# Sequence changes in a minibinder against a cell division protein

The target was a cell division protein, or possibly one domain of it.

Target sequence: MPTIKLTTFISSSQEIVFDLSRSIDLHKISTQKTNEEAIAGITTGLINLEESVTWRAKHFGIYQKLTSKITAFERPHSFIDEMVKGAFKSFKHQHIFKKTENLIEMIDIFEYKSPLGIFGKLADTIFLEIYMTNLLKERNQIIKEFAESDKWKIILKEDLYK

Starting binder sequence: EKKEEALKAFKELVEKIKEKTKAPTSLKQFAPFLYQFKVGDYTLYFNVEEGLLYIEGKKPFEFYFGFNEKYSFKFKIDKKGKVDFIIEKKLKQ

In silico complex, binder last:
Amino acid sequence: MPTIKLTTFISSSQEIVFDLSRSIDLHKISTQKTNEEAIAGITTGLINLEESVTWRAKHFGIYQKLTSKITAFERPHSFIDEMVKGAFKSFKHQHIFKKTENLIEMIDIFEYKSPLGIFGKLADTIFLEIYMTNLLKERNQIIKEFAESDKWKIILKEDLYK
Amino acid sequence: EKKEEALKAFKELVEKIKEKTKAPTSLKQFAPFLYQFKVGDYTLYFNVEEGLLYIEGKKPFEFYFGFNEKYSFKFKIDKKGKVDFIIEKKLKQ
């Protein structure tokens, strides 16, 4: 079972980083390459415990639907989203936010099982792992960019973070 | 309403730039409250609910429609159709 672990250091507040990571609106901005659309569930704003979102995204020239749900939530420290329905056999994405002296250590642990037949032409586990790692890295760079600048104010209501 | 006026002003700004520029443009709406307009090397984010226009390019700028009395902005389009934004600090109240 492939496991992708990423660590990103972000100079911002823990609450800003946490809430950017669960923003449906920021996710749309961070995934423009795949034309991701939130088509069901929570389609805008911040997703909370037991809420779900259905994404429609283009991967390898084919539009795919994926529904994920927040199954664990402890703001501003961690949350977990898990696939309910989609192209994987299963996935679990843990988001962990540790405050250090001047930085937030944002840790992503993404575990997945490749479906038999859905990515059958992508049976090379290394190829899929590289693809998913790059998607997660791009997501994380956008979160970092927004959190470390004034751009987070475009997504989040500023007066709620002081 | 202030939100409707701000959105109208933003859309008019976008149309004026699109009419005069030769640079590539795109306009996308990511949420009922959130627009992104790209032109040349600039990316504009407009939050309708907050009245916030954020301009990113040569210098990151922050501008609130109706709330930011410290700054104004204007744009210029050169003979080649290139767009440039100029942010000016207001000197008087």

All structures and outcomes were computed rather than measured, with the effect of each swap judged from a predicted model of the interface.

Round 1. Phe33Tyr was predicted to improve binding and was carried forward. In a binder loop, Phe33 had rested against target Asp25. Tyrosine kept that contact and added a hydrogen bond to the same residue. The gain probably came from the hydroxyl, which offers an acidic side chain a polar partner while preserving the ring.

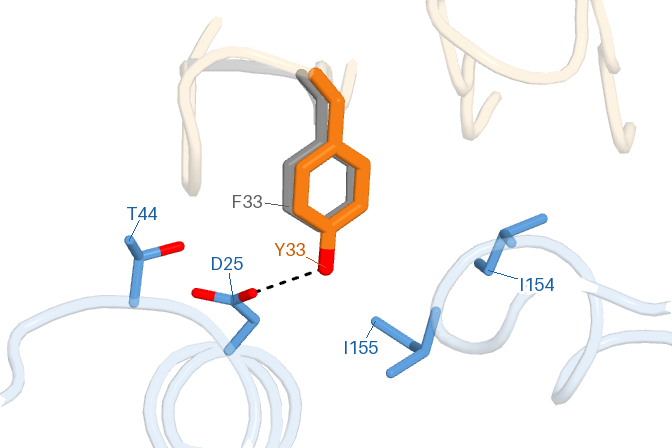
Phe33Tyr, with the old side chain in gray, the new one in orange, and target Asp25, Thr44, Ile154 and Ile155 in blue. Each close-up shows one of several predicted models, with close polar atoms joined by dashes; the discussion ignores those that don't recur across predictions.

Round 2. Glu50His/Phe67Pro increased predicted affinity, and both loop swaps were kept. Glu50 had only grazed target Lys157, whereas histidine hydrogen-bonded to the backbone of target Lys153 and lay against target loop residues Leu156 and Lys157. Binder Ala31 and Tyr33 also reached target Thr44, and Tyr33 bonded to the backbone of target Gly45. Position 67 made no lasting contact either way, so histidine seemed the likelier contributor, although this round did not separate the swaps.

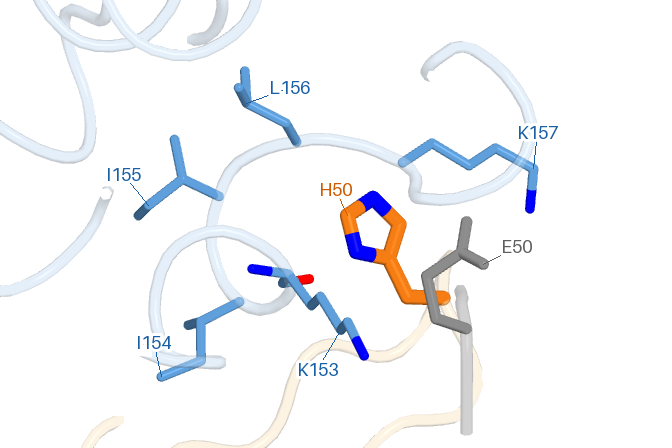
Glu50His beside the target stretch from Lys153 to Lys157.

Round 3. Glu62Pro was predicted to impair binding and was not adopted. Neither side chain at this fifth-strand position held a steady contact with the target, but the contacts of binder Ala31 and Tyr33 with the target's Thr44–Gly45 loop disappeared. Proline can distort a strand, though nothing local explained the result.

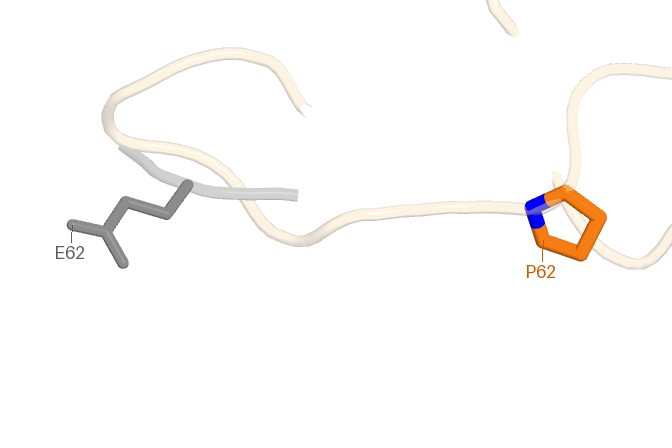
Glu62Pro, with the old binder laid onto the new pose and no target residue near enough to draw.

Round 4. Tyr54Ile/Glu62Pro was predicted to be advantageous, and the pair joined the best design so far. On the fourth strand, Ile54 kept tyrosine's contacts with target Lys151 and Ile154 and added target Asp150, which Pro62 now touched too. Binder Gln36 gained a hydrogen bond to target Gln32, and binder Tyr45 and Pro60 met target Phe146 and Lys151, respectively, while binder Tyr33 stopped packing against target Thr44. Since Glu62Pro alone had been unfavorable, Tyr54Ile made the difference here, perhaps because a smaller, branched side chain let the sheet settle closer to the target helix.

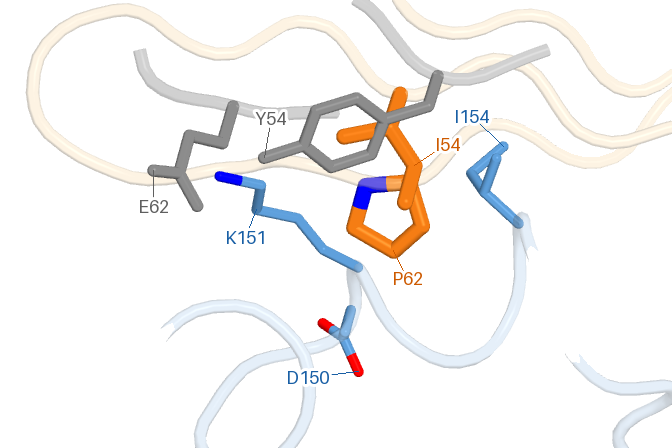
Tyr54Ile/Glu62Pro with target Asp150, Lys151 and Ile154.

Round 5. With His50Ser, predicted affinity decreased sharply, so histidine stayed. Serine lost both the hydrogen bond to the target's Lys153 backbone and the packing against its Leu156 and Lys157. It was probably too short to span the gap from the binder loop, which supported a real role for histidine in round 2.

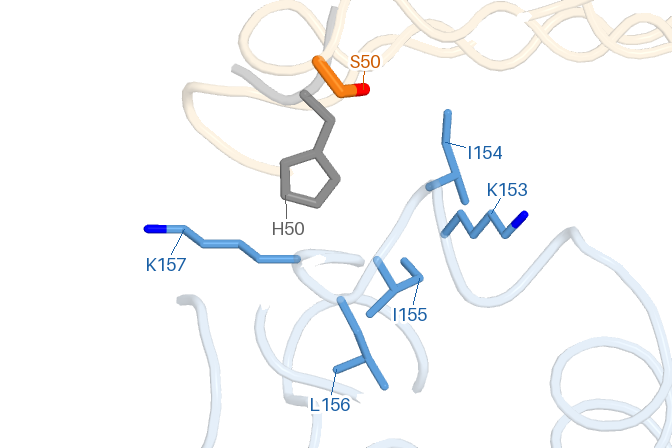
His50Ser alongside target residues Lys153 through Lys157.

Round 6. Phe30Asn was predicted to be severely damaging and was discarded. On the first strand, Phe30 had made a backbone hydrogen bond to target Lys28 and covered the target's helical Lys28, Ile29 and Gln32. The variant could not be placed reliably on the target. A small polar amide presumably could not replace the broad nonpolar face of the ring.

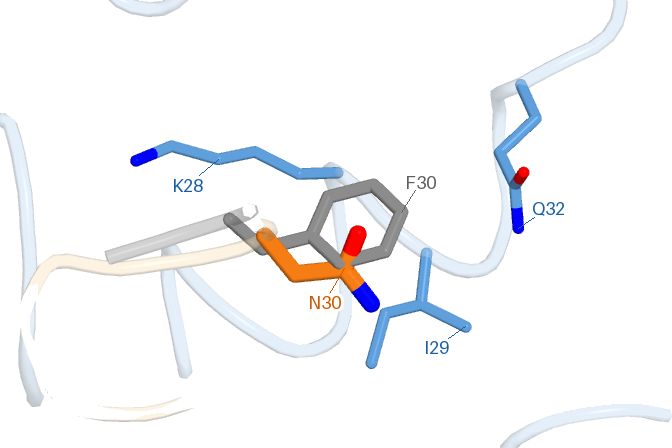
Phe30Asn, laid onto the earlier design's pose, with target Lys28, Ile29 and Gln32.

Round 7. Gln36Arg/His50Arg was predicted to impair binding greatly, and neither swap was kept. Arg36, on the second strand, preserved the hydrogen bond to target Gln32. Arg50 bonded to the backbones of target Lys153 and Leu156 and still touched Lys157, but no longer packed against Leu156. Binder Tyr64 gained contact with target Lys153, while binder Leu52 left target Lys153 and Ile154, and binder Lys28 lost its bond to target Gln32. Lost packing may have outweighed the gains, but neither arginine could be singled out.

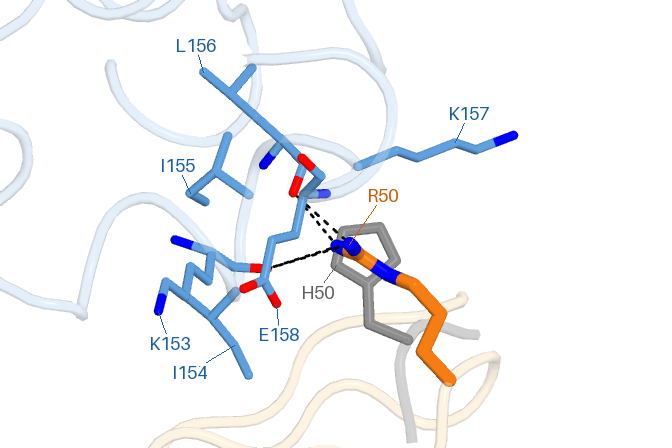
His50Arg with the target segment from Lys153 to Glu158.

Round 8. His50Arg/Tyr64Asp brought a large decrease in predicted affinity and was dropped. Of histidine's contacts, arginine retained only the bond to the target's Lys153 backbone. On the fifth strand, Tyr64 had hydrogen-bonded to target Glu158; aspartate, shorter and of the same charge as glutamate, found no stable partner. Binder Pro60 and Pro62 also came away from target Lys151 and Asp150. Either swap could have contributed.

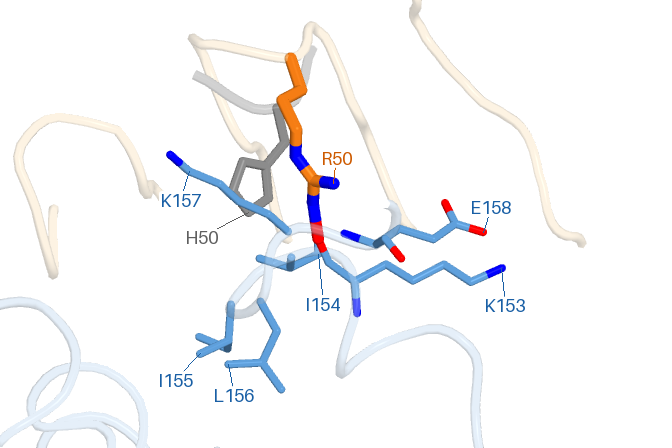
His50Arg near target residues Lys153 through Glu158.

Round 9. Leu34Arg was predicted to be highly damaging, and leucine remained. From the second strand, Leu34 had touched both Asp25 and Ile154 of the target. Arginine exchanged this packing for a hydrogen bond to the Ile154 backbone. Nearby, binder Phe30 shifted from target Gln32 toward Asp25 and Ile155, and binder Lys28 and Tyr33 lost their bonds to target Gln32 and Asp25. The site appeared to suit a nonpolar side chain better than a long, charged one.

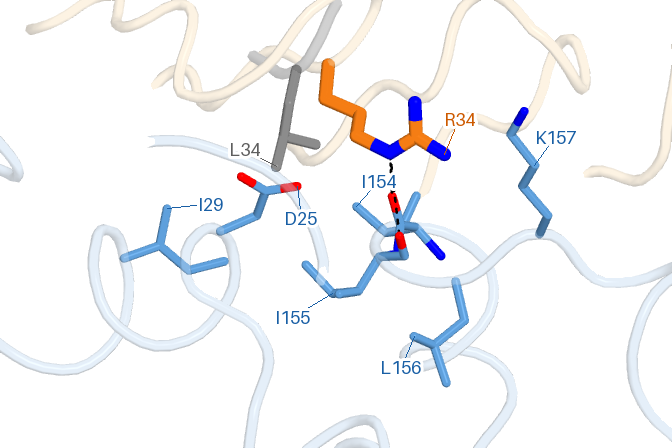
Leu34Arg with target Asp25, Ile29 and Ile154 through Lys157.

Round 10. Tyr45Val lowered predicted affinity steeply and was set aside. Tyr45, on the third strand, had reached target Phe146, Lys151 and Ile154, while valine merely brushed Ile154. Fifth-strand contacts were rearranged too, with binder Tyr64 trading target Glu158 for Asp150 and Lys151. Valine generally suits strands, so the likely problem was the loss of the ring's reach and surface.

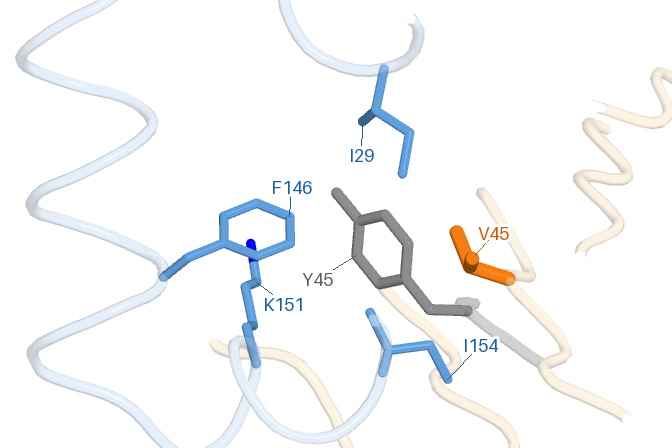
Tyr45Val among target Ile29, Phe146, Lys151 and Ile154.

Round 11. Tyr33Leu/Leu52Phe was predicted to impair binding severely and was not retained. Leu33 could not make tyrosine's hydrogen bonds to target Asp25 and Thr44 and had no persistent contact. Phe52, on the fourth strand, touched target Lys153 and Ile154 as leucine had. The contacts gained by binder Gln36, Tyr45 and Pro60 in round 4 vanished. A cost for losing the hydroxyl would agree with round 1, but extra bulk at position 52 may also have mattered.

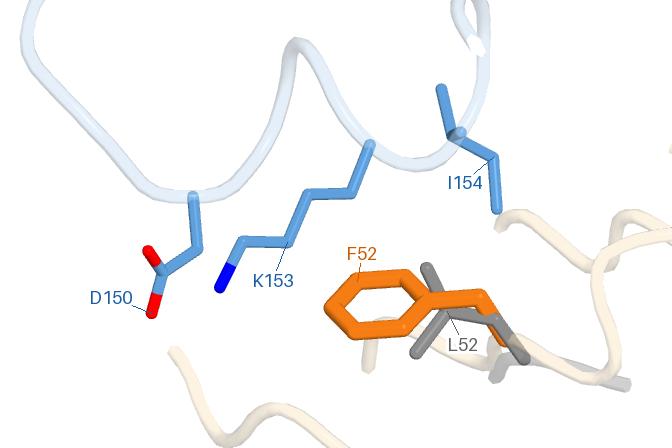
Leu52Phe next to target Asp150, Lys153 and Ile154.

Round 12. For Lys28Arg/Leu34Val, predicted affinity fell far below that of the best design so far, which stood unchanged. Binder Lys28, on the first strand, had hydrogen-bonded to target Gln32, and Leu34 had bridged target Asp25 and Ile154. Although both swaps preserved chemical class, no dependable complex emerged. Side-chain shape may therefore have mattered at one or both sites.

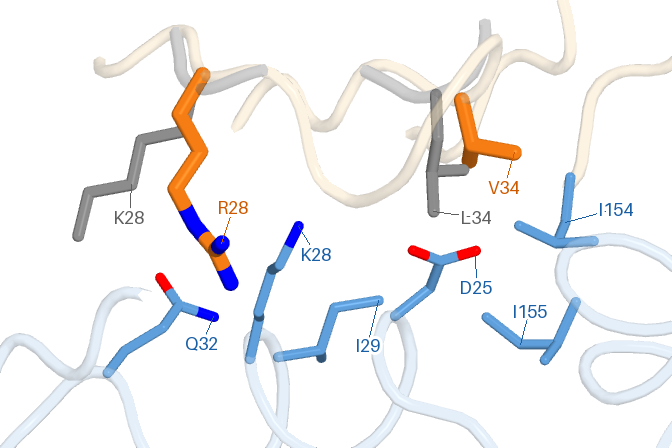
Lys28Arg/Leu34Val, laid onto the earlier design's pose, with target Asp25, Lys28, Ile29, Gln32, Ile154 and Ile155.

Round 13. Tyr45Trp/Asn47Trp was predicted to be very damaging and was rejected. Both third-strand residues had engaged target Ile154, Tyr45 by packing and Asn47 through a hydrogen bond to its backbone. The variant's placement was too uncertain for contacts to be read. Two bulky rings side by side may have crowded the target helix or displaced that bond.

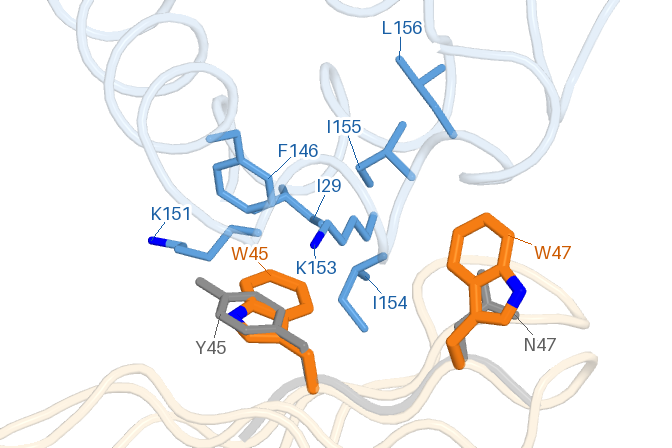
Tyr45Trp/Asn47Trp, laid onto the earlier design's pose, with target Ile29, Phe146, Lys151 and Lys153 through Leu156.

Round 14. Ile54Asp/Pro62Leu greatly decreased predicted affinity and was not carried forward. Ile54 had sat against target Asp150, Lys151 and Ile154, and Pro62 against Asp150; the variant had no trustworthy binding arrangement. Aspartate plausibly removed nonpolar packing and put a negative charge near target Asp150, though its effect could not be separated from that of leucine.

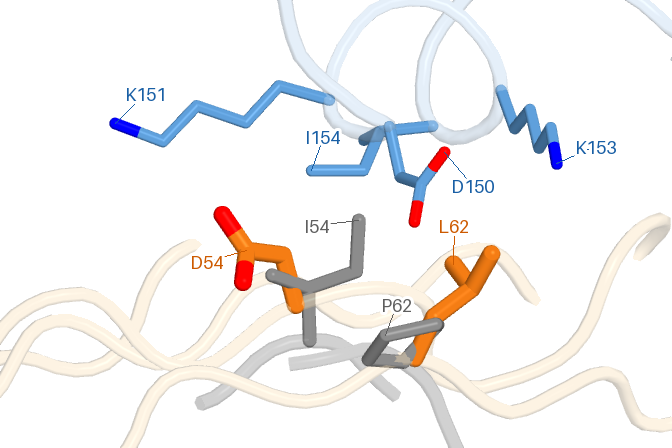
Ile54Asp/Pro62Leu with target Asp150, Lys151, Lys153 and Ile154.

Round 15. His50Trp/Ile54Met was predicted to impair binding markedly, and both swaps were dropped. Tryptophan preserved histidine's contacts and added target Ile155, while methionine kept target Lys151 and Ile154 but lost Asp150. Binder Tyr45 parted from target Phe146 and Lys151, binder Gln36 lost its bond to target Gln32, and binder Glu69 approached the like-charged target Glu158. Added contacts at binder positions 50 and 64 apparently did not offset a poorer fit elsewhere.

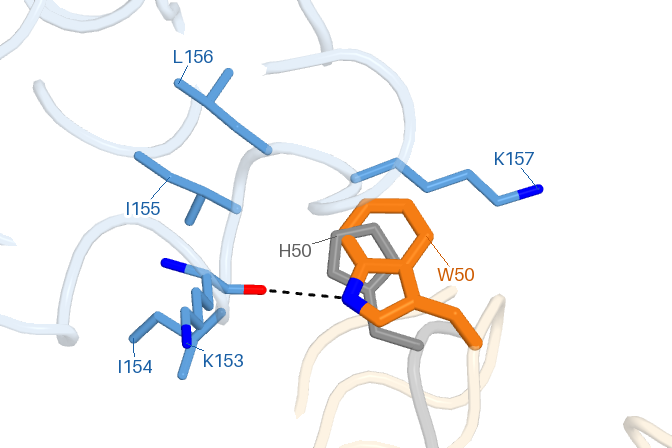
His50Trp beside target residues Lys153 through Lys157.

Round 16. Lys38Tyr decreased predicted affinity, so lysine was retained. Both side chains at this second-strand position only skimmed target Gln32. Farther away, binder Pro60, Pro62 and Tyr64 lost their respective contacts with target Lys151, Asp150 and Glu158. The contacts at position 38 itself did not explain the outcome.

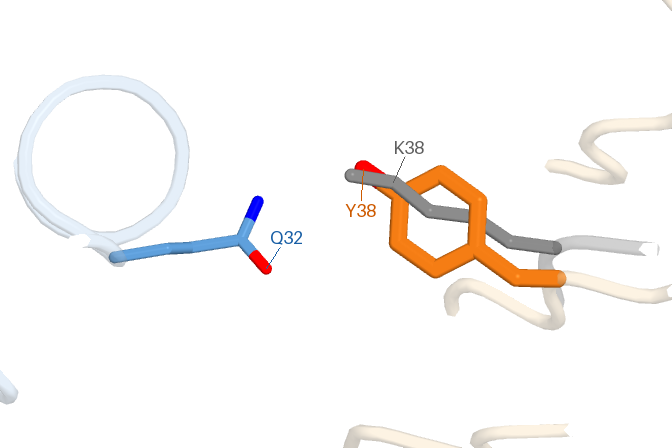
Lys38Tyr near target Gln32.

Round 17. His50Arg/Tyr64Asn was predicted to be strongly damaging and was not kept. Arginine bonded to the backbones of target Lys153 and Leu156 and touched Lys157, but gave up packing against Leu156. Asn64 lost tyrosine's bond to target Glu158, and binder Pro60 and Pro62 again disengaged. Asparagine is neutral, so charge repulsion at position 64 could not explain both this round and round 8. Arg50 and the missing tyrosine remained possible causes of both.

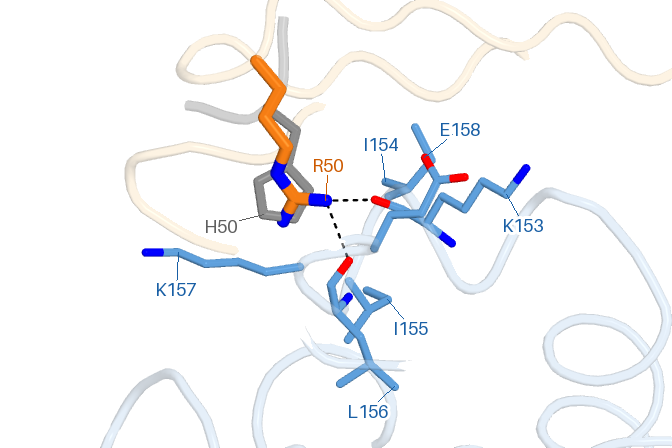
His50Arg alongside the target stretch from Lys153 to Glu158.

The best design overall came from round 4 and carried Phe33Tyr/Glu50His/Tyr54Ile/Glu62Pro/Phe67Pro. Its interface was modelled with confidence, and it was predicted to bind far better than the starting design.

Final binder sequence: EKKEEALKAFKELVEKIKEKTKAPTSLKQFAPYLYQFKVGDYTLYFNVEHGLLIIEGKKPFPFYFGPNEKYSFKFKIDKKGKVDFIIEKKLKQ

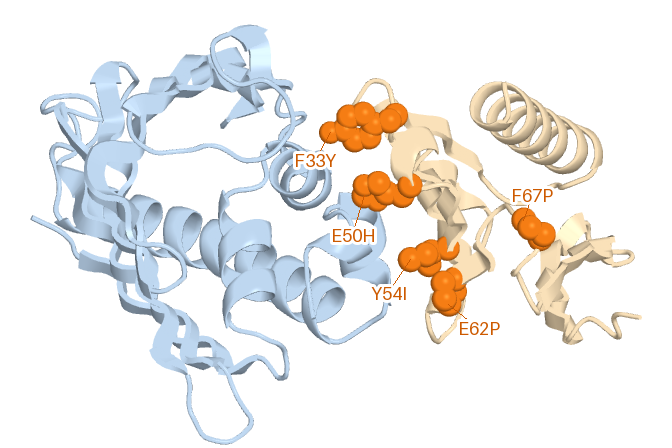
The whole final complex, with the target in pale blue, the binder in pale orange and the side chains changed from the start as orange spheres.

The predictions favored a binder sheet that covered two helical patches of the target, Asp25 to Gln32 and Phe146 to Ile154. The packing rested on aromatic rings at binder Phe30 and Tyr45 and medium-sized aliphatic side chains at Leu34, Leu52 and Ile54, all but Phe30 converging on target Ile154. In the binder's loops, the preference was for rings that could also hydrogen-bond: Tyr33 toward target Asp25 and Thr44, and His50 toward the target's Lys153 backbone. Further polar contacts ran from binder Lys28 and Gln36 to target Gln32, Asn47 to the target's Ile154 backbone, Glu56 to target Lys151, and Tyr64 to target Glu158, though none of these binder residues was changed alone.

The predictions most clearly disfavored small side chains at binder positions 30, 45 and 50 and arginine at 34, with a lesser penalty for tyrosine at 38. Evidence from paired swaps also argued against arginine or tryptophan at 50, aspartate or methionine at 54, tryptophans at 45 and 47, and short polar residues at 64. Pro62 was favored only alongside Ile54. An extra hydrogen bond accompanied improvement when the existing packing survived, but generally not when it came at the expense of that packing.